# Fitting a nanobody to ClpS

The site considered here on the Clp protease protein ClpS, from Cytophagia, poses a mixed chemical problem. Its helices display aromatic and aliphatic side chains, which gain from burial, beside glutamates, which need water or hydrogen-bond partners. A binder, here a nanobody, has to accommodate both.

Target sequence: MRLSYKEQESVDVLEEVVEEDLCDLVVFNDDVNTFEHVINILMKVCKHSAEQAEQCTLLIHYKGKCTVKHGSFTELRPMCESILDAGITATVM

Starting nanobody: QVQLQESGGGLVQPGGSLRLSCAASGTGANLSYMGWYRQAPGKERELVASIVGGGLTLYAESVEGRFTISRDNVKNTLYLQMNSLKPEDTAMYYCRDENTLSWGQGTQVTVSS

A model of the two together, with the target as the first chain:
């Protein structure tokens, strides 16, 4: 008796079907938030590692802004709202 | 309340070196998020170097490769090693605790032949 399995490979005619417009979630520097607060919010809301959040916080401070997440508007809008609720200036572009 | 005291400034020739220190004390003092800033006469205060809790550093383009920020958590002291100094580096230098938003009083660095 031979072991056999069937791999049923259907013809895949899927092209990249639909891609929502990709947006950027951008956080801006302000003079009222501590580094610790910004770092904690980026980790909580954007799921950054501590290292990613620290890097973004330095860029926000030095360059005035940083893109912290890419995604669809639908995905990014609730993240942006959470960041704004935390008192940090942000927008979806 | 955090208190920050800079020291180590002085007069130095172009190409010379200085090491600035910032001693932190008081309630809530730590060195997790710190920066060095400078202000030249007639100019805005500008960021020179930053360091965060994970040890990541960032430098102003004008000082990169010449200045090094570091800290000693045992002595509760922030440092700025300044090499290859230029007349354009002449300024009052301040440390800042980015967590408490506290400033030091500053230490003068003058680079002149």
């Amino acid at each position: 008796m031979r072991l056999s399995y069937k791999e049923q490979e259907s013809v895949d005619v899927l092209e990249e079907v639909v891609e929502e417009d990709l947006c950027d979630l951008v956080v801006f520097n302000d003079d009222v938030n501590t580094f610790e607060h910004v770092i904690n919010i980026l980790m909580k809301v954007c799921k950054h590692s501590a290292e990613q959040a620290e890097q973004c916080t330095l860029l926000i401070h030095y360059k005035g802004k940083c893109t912290v997440k890419h995604g669809s508007f639908t995905e990014l809008r609730p993240m942006c709202e959470s960041i704004l609720d935390a008192g940090i200036t942000a927008t979806v572009m | 309340q955090v208190q920050l005291q800079e020291s180590g400034g002085g007069l130095v020739q172009p190409g010379g070196s200085l090491r600035l220190s910032c001693a932190a004390s008081g309630t809530g003092a730590n060195l997790s998020y710190m920066g060095w800033y400078r202000q030249a006469p007639g100019k805005e205060r500008e960021l020179v170097a930053s360091i965060v809790g994970g040890g990541l550093t960032l430098y102003a383009e004008s000082v990169e490769g010449r200045f090094t920020i570091s800290r000693d958590n045992v002595k509760n002291t922030l440092y700025l090693q300044m090499n290859s100094l230029k007349p354009e580096d002449t300024a009052m230098y301040y440390c800042r605790d980015e967590n408490t938003l506290s400033w030091g009083q500053g230490t003068q660095v003058t680079v002149s032949s």

Every structure and binding effect below is a computed estimate, not a measurement. Numbering runs sequentially along each chain, without an antibody scheme. ClpS residues are always marked as the target's; all others belong to the nanobody.

At the start, CDR1 and CDR3 meet target Phe35 and Glu36, while CDR2 lies along the helix bearing target Glu54 and Leu58. Framework residues reach target His61 and Tyr62. Each variant is built from the best design so far and compared with it.

## 1. Positions 56 and 58

Problem: With leucine 56 changed to alanine and leucine 58 to proline, is the nanobody predicted to bind more tightly?

Solution: No, predicted binding is weaker. These CDR2 leucines cover target Gln55, Leu58 and Tyr62, and the variant cannot be placed reliably. Alanine offers less nonpolar surface and proline constrains the backbone, so either could be responsible.

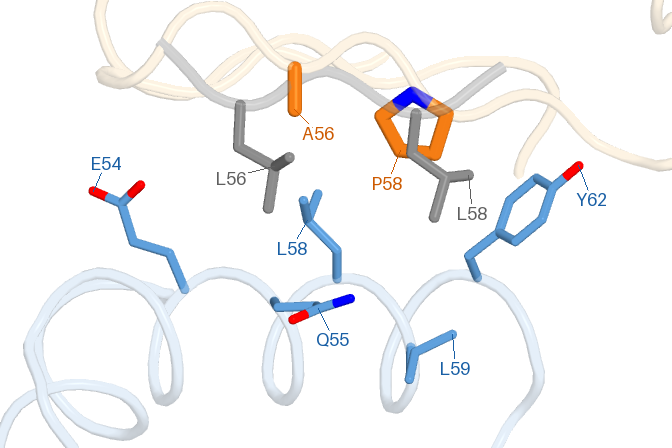
Leucine 56 to alanine and leucine 58 to proline near target Gln55, Leu58 and Tyr62, with old side chains gray, new ones orange and target residues blue. These views use one predicted model apiece and draw its polar contacts as dashes; some don't hold up in repeat predictions, and the text doesn't count them.

## 2. Position 58

Problem: Is the leucine 58 to tryptophan variant expected to bind less well than the best design so far?

Solution: Yes, less well in the prediction. Leucine fits against target Leu58 and Tyr62, whereas tryptophan yields no dependable pose. Both are hydrophobic, so the large, rigid ring is the likely difficulty.

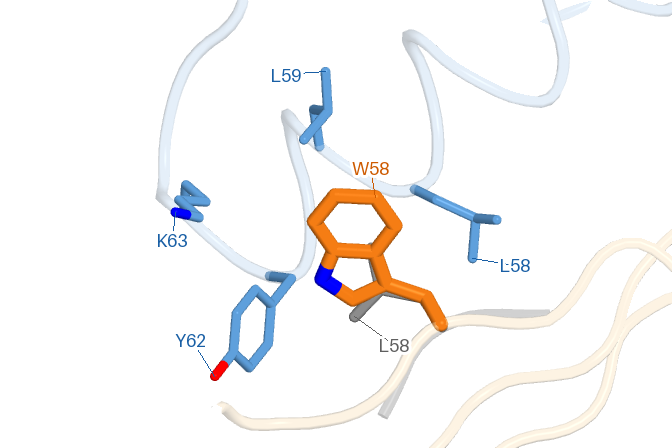
Leucine 58 to tryptophan near target Leu58, Leu59 and Tyr62.

## 3. Positions 33 and 50

Problem: What is the expected affinity change for tyrosine 33 to leucine with serine 50 to alanine?

Solution: A predicted decrease. Tyr33 in CDR1 rests against target Phe35, Glu36 and Ile39, while Ser50 in CDR2 only grazes target Leu58 and His61. The variant's placement is uncertain. Losing the ring may matter, but the mutations are not separated.

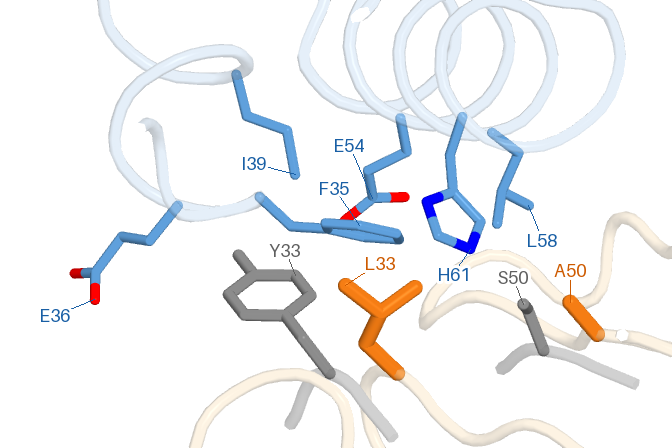
Tyrosine 33 to leucine and serine 50 to alanine near target Phe35, Ile39 and His61.

## 4. Position 99

Problem: Does asparagine 99 to glycine make the modelled nanobody stickier to the target?

Solution: No, it is predicted to be less sticky. Asn99 in CDR3 hydrogen-bonds to both backbone and side chain of target Glu36. Glycine removes the amide and probably loosens the loop, and no convincing complex emerges.

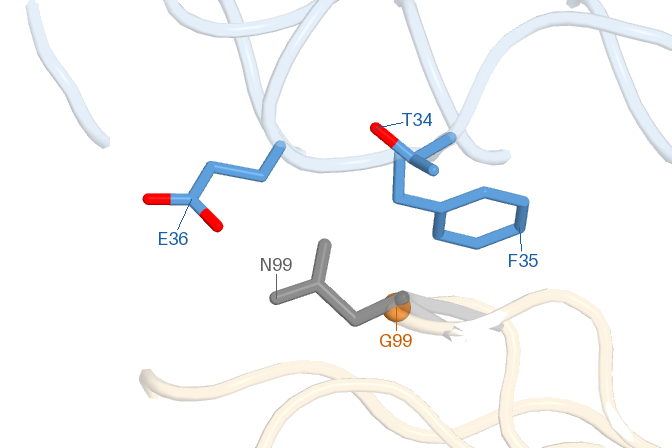
Asparagine 99 to glycine near target Thr34, Phe35 and Glu36.

## 5. Positions 33 and 52

Problem: Is the nanobody a worse binder in the model after tyrosine 33 to asparagine and valine 52 to histidine?

Solution: Yes, it is expected to bind worse. Both original residues touch target Phe35, and Val52 in CDR2 also meets target Glu54 and Leu58. The pose becomes doubtful, perhaps because more polar side chains now face a largely greasy patch. The starting design still stands.

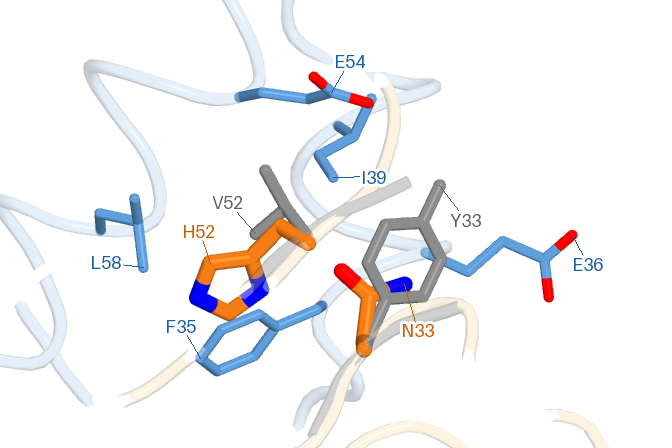
Tyrosine 33 to asparagine and valine 52 to histidine, laid onto the earlier design's pose, near target Phe35, Glu54 and Leu58.

## 6. Position 98

Problem: Is the glutamate 98 to asparagine variant predicted to bind more tightly than the best design so far?

Solution: Yes, modelled binding is tighter, and Asn98 is carried forward. Like the glutamate, this CDR3 residue leans on target Phe35 and forms a backbone-to-backbone hydrogen bond with it. Those unchanged contacts do not explain the gain. Shedding a negative charge beside an acidic surface may help.

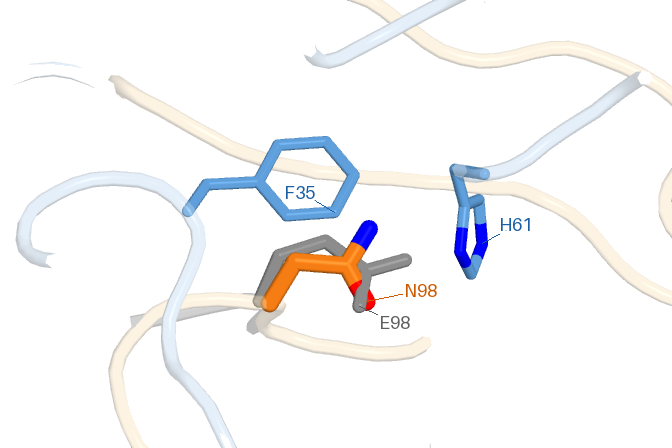
Glutamate 98 to asparagine near target Phe35 and His61.

## 7. Positions 33 and 56

Problem: With tyrosine 33 changed to tryptophan and leucine 56 to methionine, should we expect the nanobody to bind less well?

Solution: Yes, far less well by prediction. The variant has no trustworthy pose. Tryptophan might crowd target Phe35 and Ile39, or flexible methionine might sit less snugly on target Gln55 and Leu58.

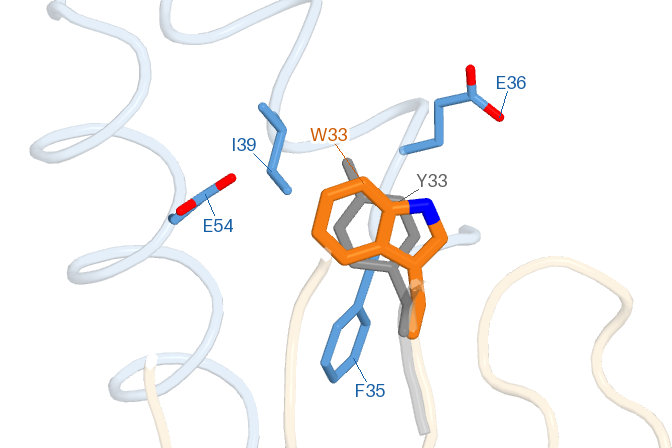
Tyrosine 33 to tryptophan near target Phe35, Glu36 and Ile39.

## 8. Positions 56 and 99

Problem: What affinity change is expected for leucine 56 to serine with asparagine 99 to arginine?

Solution: A large predicted decrease, with the binding arrangement left unresolved. Arginine might seem a natural partner for target Glu36, but it is much longer than the asparagine bonded there. Serine also withdraws nonpolar cover from target Leu58, so charge pairing is not tested alone.

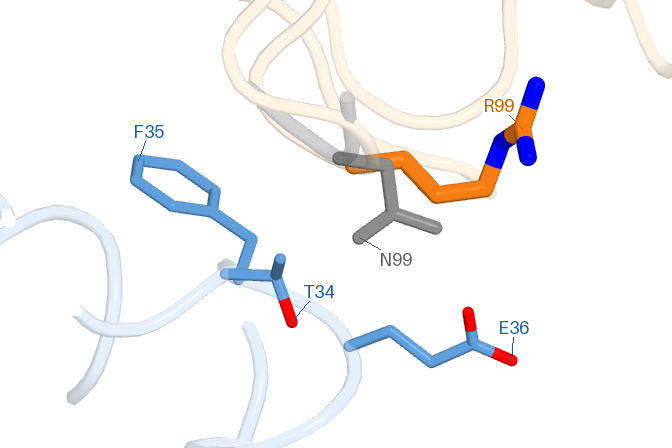
Asparagine 99 to arginine near target Thr34, Phe35 and Glu36.

## 9. Position 101

Problem: Does leucine 101 to phenylalanine make the nanobody stickier in the prediction?

Solution: No, it is computed to be less sticky. Leu101 in CDR3 touches target Val32, and the ring adds target Thr34. Leu56 also gains target Glu54, and Asn99 bonds to the backbone of target Phe35. However, Asn98 loses its own backbone bond to that residue, suggesting that the bulkier side chain shifts the loop at a net cost.

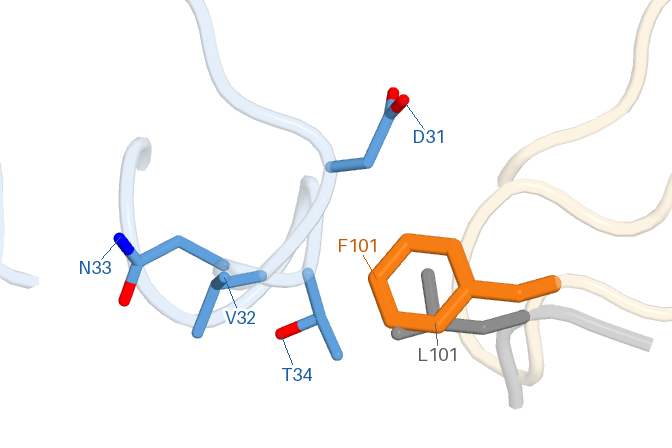
Leucine 101 to phenylalanine near target Val32 and Thr34.

## 10. Positions 54 and 98

Problem: Is the nanobody expected to be a worse binder after glycine 54 to arginine and asparagine 98 to alanine?

Solution: Yes, predicted binding is far worse. Gly54 in CDR2 bonds through its backbone to target Glu54, as Asn98 does to target Phe35. The variant cannot be docked with confidence. Arginine may crowd its turn, or alanine may give CDR3 too little support.

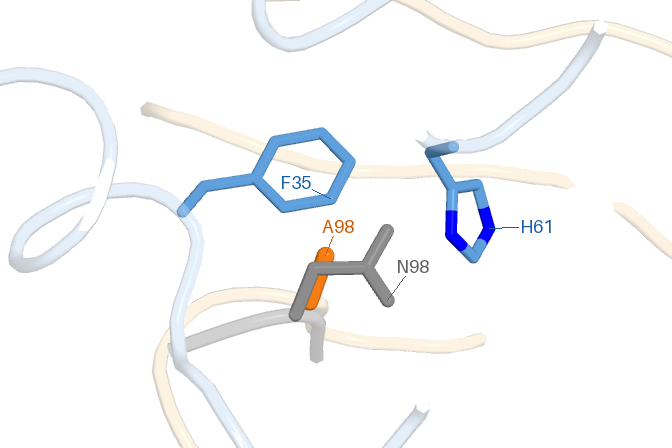
Asparagine 98 to alanine near target Phe35 and His61.

## 11. Positions 98 and 101

Problem: Do asparagine 98 to valine and leucine 101 to isoleucine together tighten modelled binding?

Solution: No, predicted binding is much weaker, and the pose is unreliable. Both replacements branch close to the backbone, which could distort the stretch of CDR3 that meets target Phe35 and Val32.

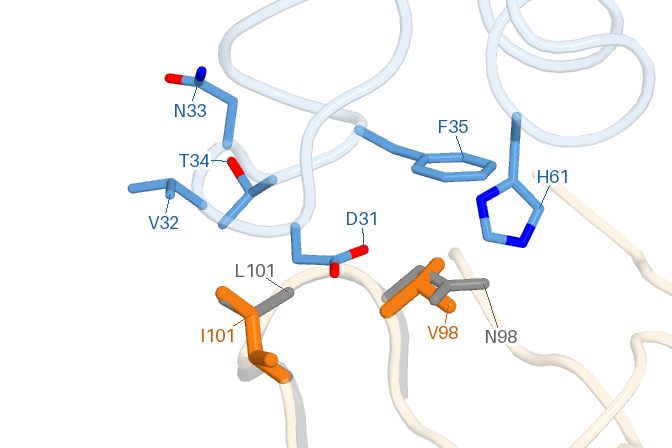
Asparagine 98 to valine and leucine 101 to isoleucine near target Val32 and Phe35.

## 12. Positions 33 and 58

Problem: With tyrosine 33 changed to histidine and leucine 58 to isoleucine, is the nanobody predicted to bind less well?

Solution: No, it is predicted to bind far better, and both mutations join Asn98. His33 keeps target Phe35 but gives up target Glu36 and Ile39. Ile58 retains target Leu58 and Tyr62 and adds target Leu59, while Leu56 slips off target Leu58. A compact ring and a differently branched aliphatic chain may seat the nanobody better, though neither can be credited alone.

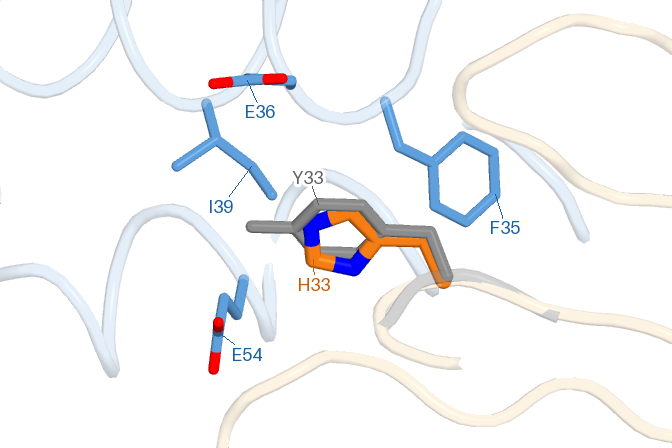
Tyrosine 33 to histidine near target Phe35, Glu36 and Ile39.

## 13. Positions 57 and 101

Problem: What is the expected affinity change for threonine 57 to tryptophan with leucine 101 to serine?

Solution: A large computed decrease. Thr57 in CDR2 only brushes target Leu58, while Leu101 now covers target Val32 and Thr34. No credible pose results, which could reflect added bulk in CDR2, lost nonpolar contact in CDR3, or both.

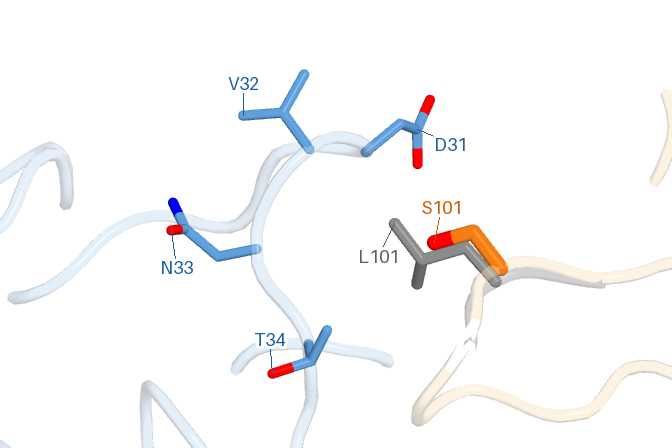
Leucine 101 to serine, laid onto the earlier design's pose, near target Val32 and Thr34.

## 14. Positions 54 and 59

Problem: Do glycine 54 to serine and tyrosine 59 to glutamate make the modelled nanobody stickier?

Solution: Yes, it is predicted to be stickier, and both mutations are kept. Ser54 preserves the backbone bond to target Glu54 and adds a side-chain bond, a good use of a hydroxyl beside a carboxylate. The Gly53 backbone also bonds to that glutamate, and Leu56 regains target Leu58. Glu59 in CDR2, like the tyrosine, hardly reaches target Tyr62. The contacts point to serine, but it is not tested alone.

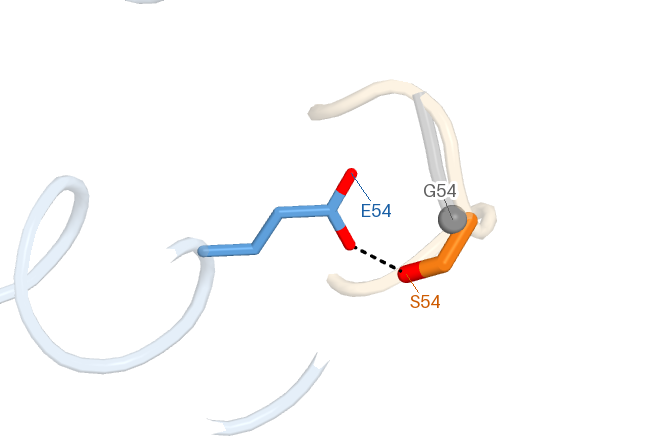
Glycine 54 to serine beside target Glu54.

## 15. Position 101

Problem: Is the nanobody predicted to be a worse binder after leucine 101 to lysine?

Solution: Yes, far worse in the model. Lysine hydrogen-bonds to the backbone of target Val32 but abandons leucine's snug contact with target Val32 and Thr34. The new bond apparently cannot repay that loss and the cost of drawing a charge away from water.

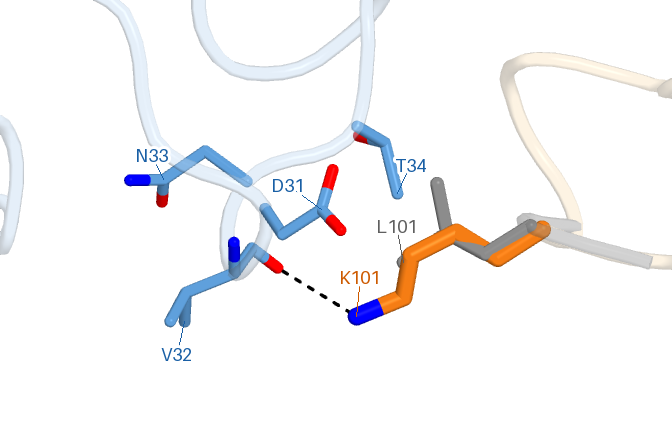
Leucine 101 to lysine near target Asp31, Val32 and Thr34.

## 16. Positions 52 and 99

Problem: With valine 52 changed to tyrosine and asparagine 99 to leucine, is binding expected to be tighter?

Solution: No, it is expected to be far weaker, and the variant's position is unclear. Tyrosine may overfill valine's place among target Phe35, Glu54 and Leu58. Leucine's side chain, meanwhile, cannot hydrogen-bond to the backbone of target Glu36.

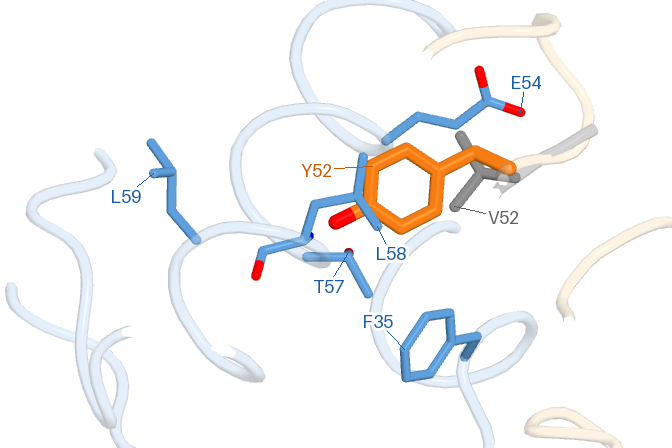
Valine 52 to tyrosine, laid onto the earlier design's pose, near target Phe35, Glu54 and Leu58.

## 17. Position 56

Problem: Is the leucine 56 to isoleucine variant predicted to bind less well than the best design so far?

Solution: No, about as well in the prediction, and Leu56 stays. Isoleucine keeps target Gln55 and Leu58 and also reaches target Glu51. Touching a charged residue with a hydrocarbon presumably adds little.

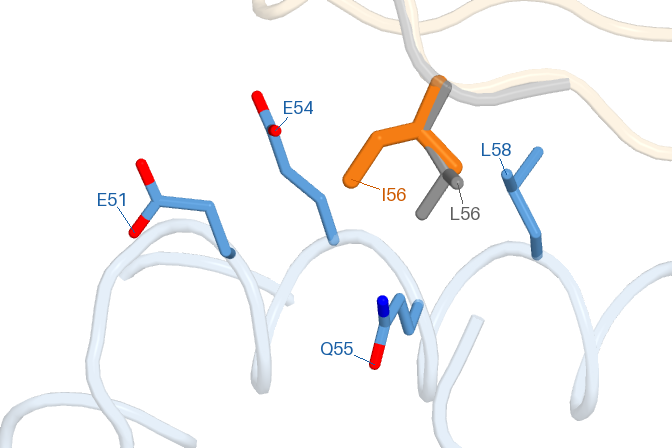
Leucine 56 to isoleucine near target Glu51, Gln55 and Leu58.

## 18. Positions 58 and 98

Problem: What affinity change is expected for isoleucine 58 to leucine with asparagine 98 to glutamine?

Solution: A predicted decrease, so neither is kept. Gln98 maintains the contact and backbone bond with target Phe35, while the restored leucine loses target Leu59. This fits a preference for isoleucine, although the longer amide could also contribute.

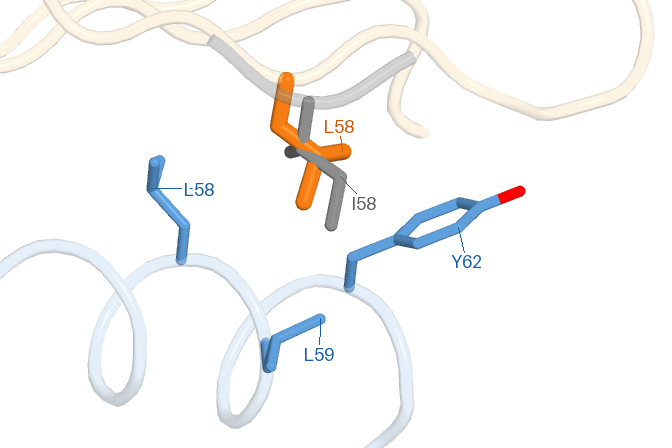
Isoleucine 58 to leucine near target Leu58, Leu59 and Tyr62.

## What this target wants from a binder

The best design overall is variant 14, carrying His33, Ser54, Ile58, Glu59 and Asn98. It is predicted to bind far better than the start, with moderate confidence in the modelled interface.

Final nanobody: QVQLQESGGGLVQPGGSLRLSCAASGTGANLSHMGWYRQAPGKERELVASIVGSGLTIEAESVEGRFTISRDNVKNTLYLQMNSLKPEDTAMYYCRDNNTLSWGQGTQVTVSS

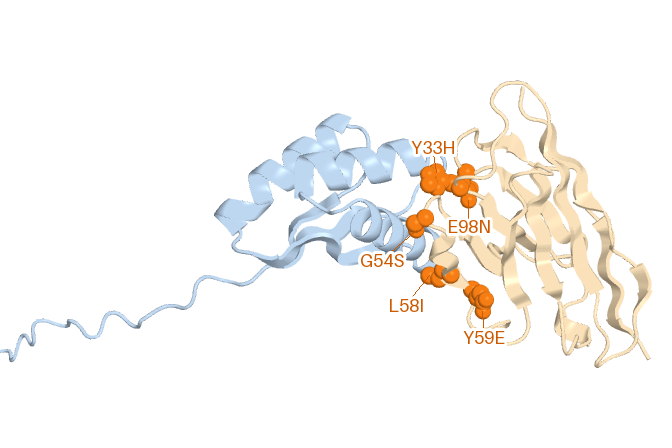
The whole final complex, with the target pale blue, the nanobody pale orange and side chains that differ from the start as orange spheres.

The predictions favor modestly sized aliphatic side chains over the target's nonpolar surface. Val52 sits between target Phe35 and Leu58, leucine or isoleucine serves at 56, Ile58 spans target Leu58, Leu59 and Tyr62, and Leu101 covers target Val32 and Thr34.

They also favor compact polar residues around that surface: His33 and Asn98 against target Phe35, Asn99 bonded to the backbone of target Glu36, and Ser54 with the Gly53 backbone holding target Glu54. The histidine and serine, like Ile58 and Glu59, arrive in paired mutations, so their individual worth is uncertain. Framework residues Tyr37, Leu47, Ala60 and Glu61 complete the interface at target His61 and Tyr62, with no alternatives tested.

The clearest things to avoid, according to the predictions, are tryptophan at 58, glycine at 99, phenylalanine or lysine at 101, and a return to glutamate at 98. Added contacts alone are a poor guide here: the favored designs keep their nonpolar fit while preserving the backbone hydrogen bonds to the target.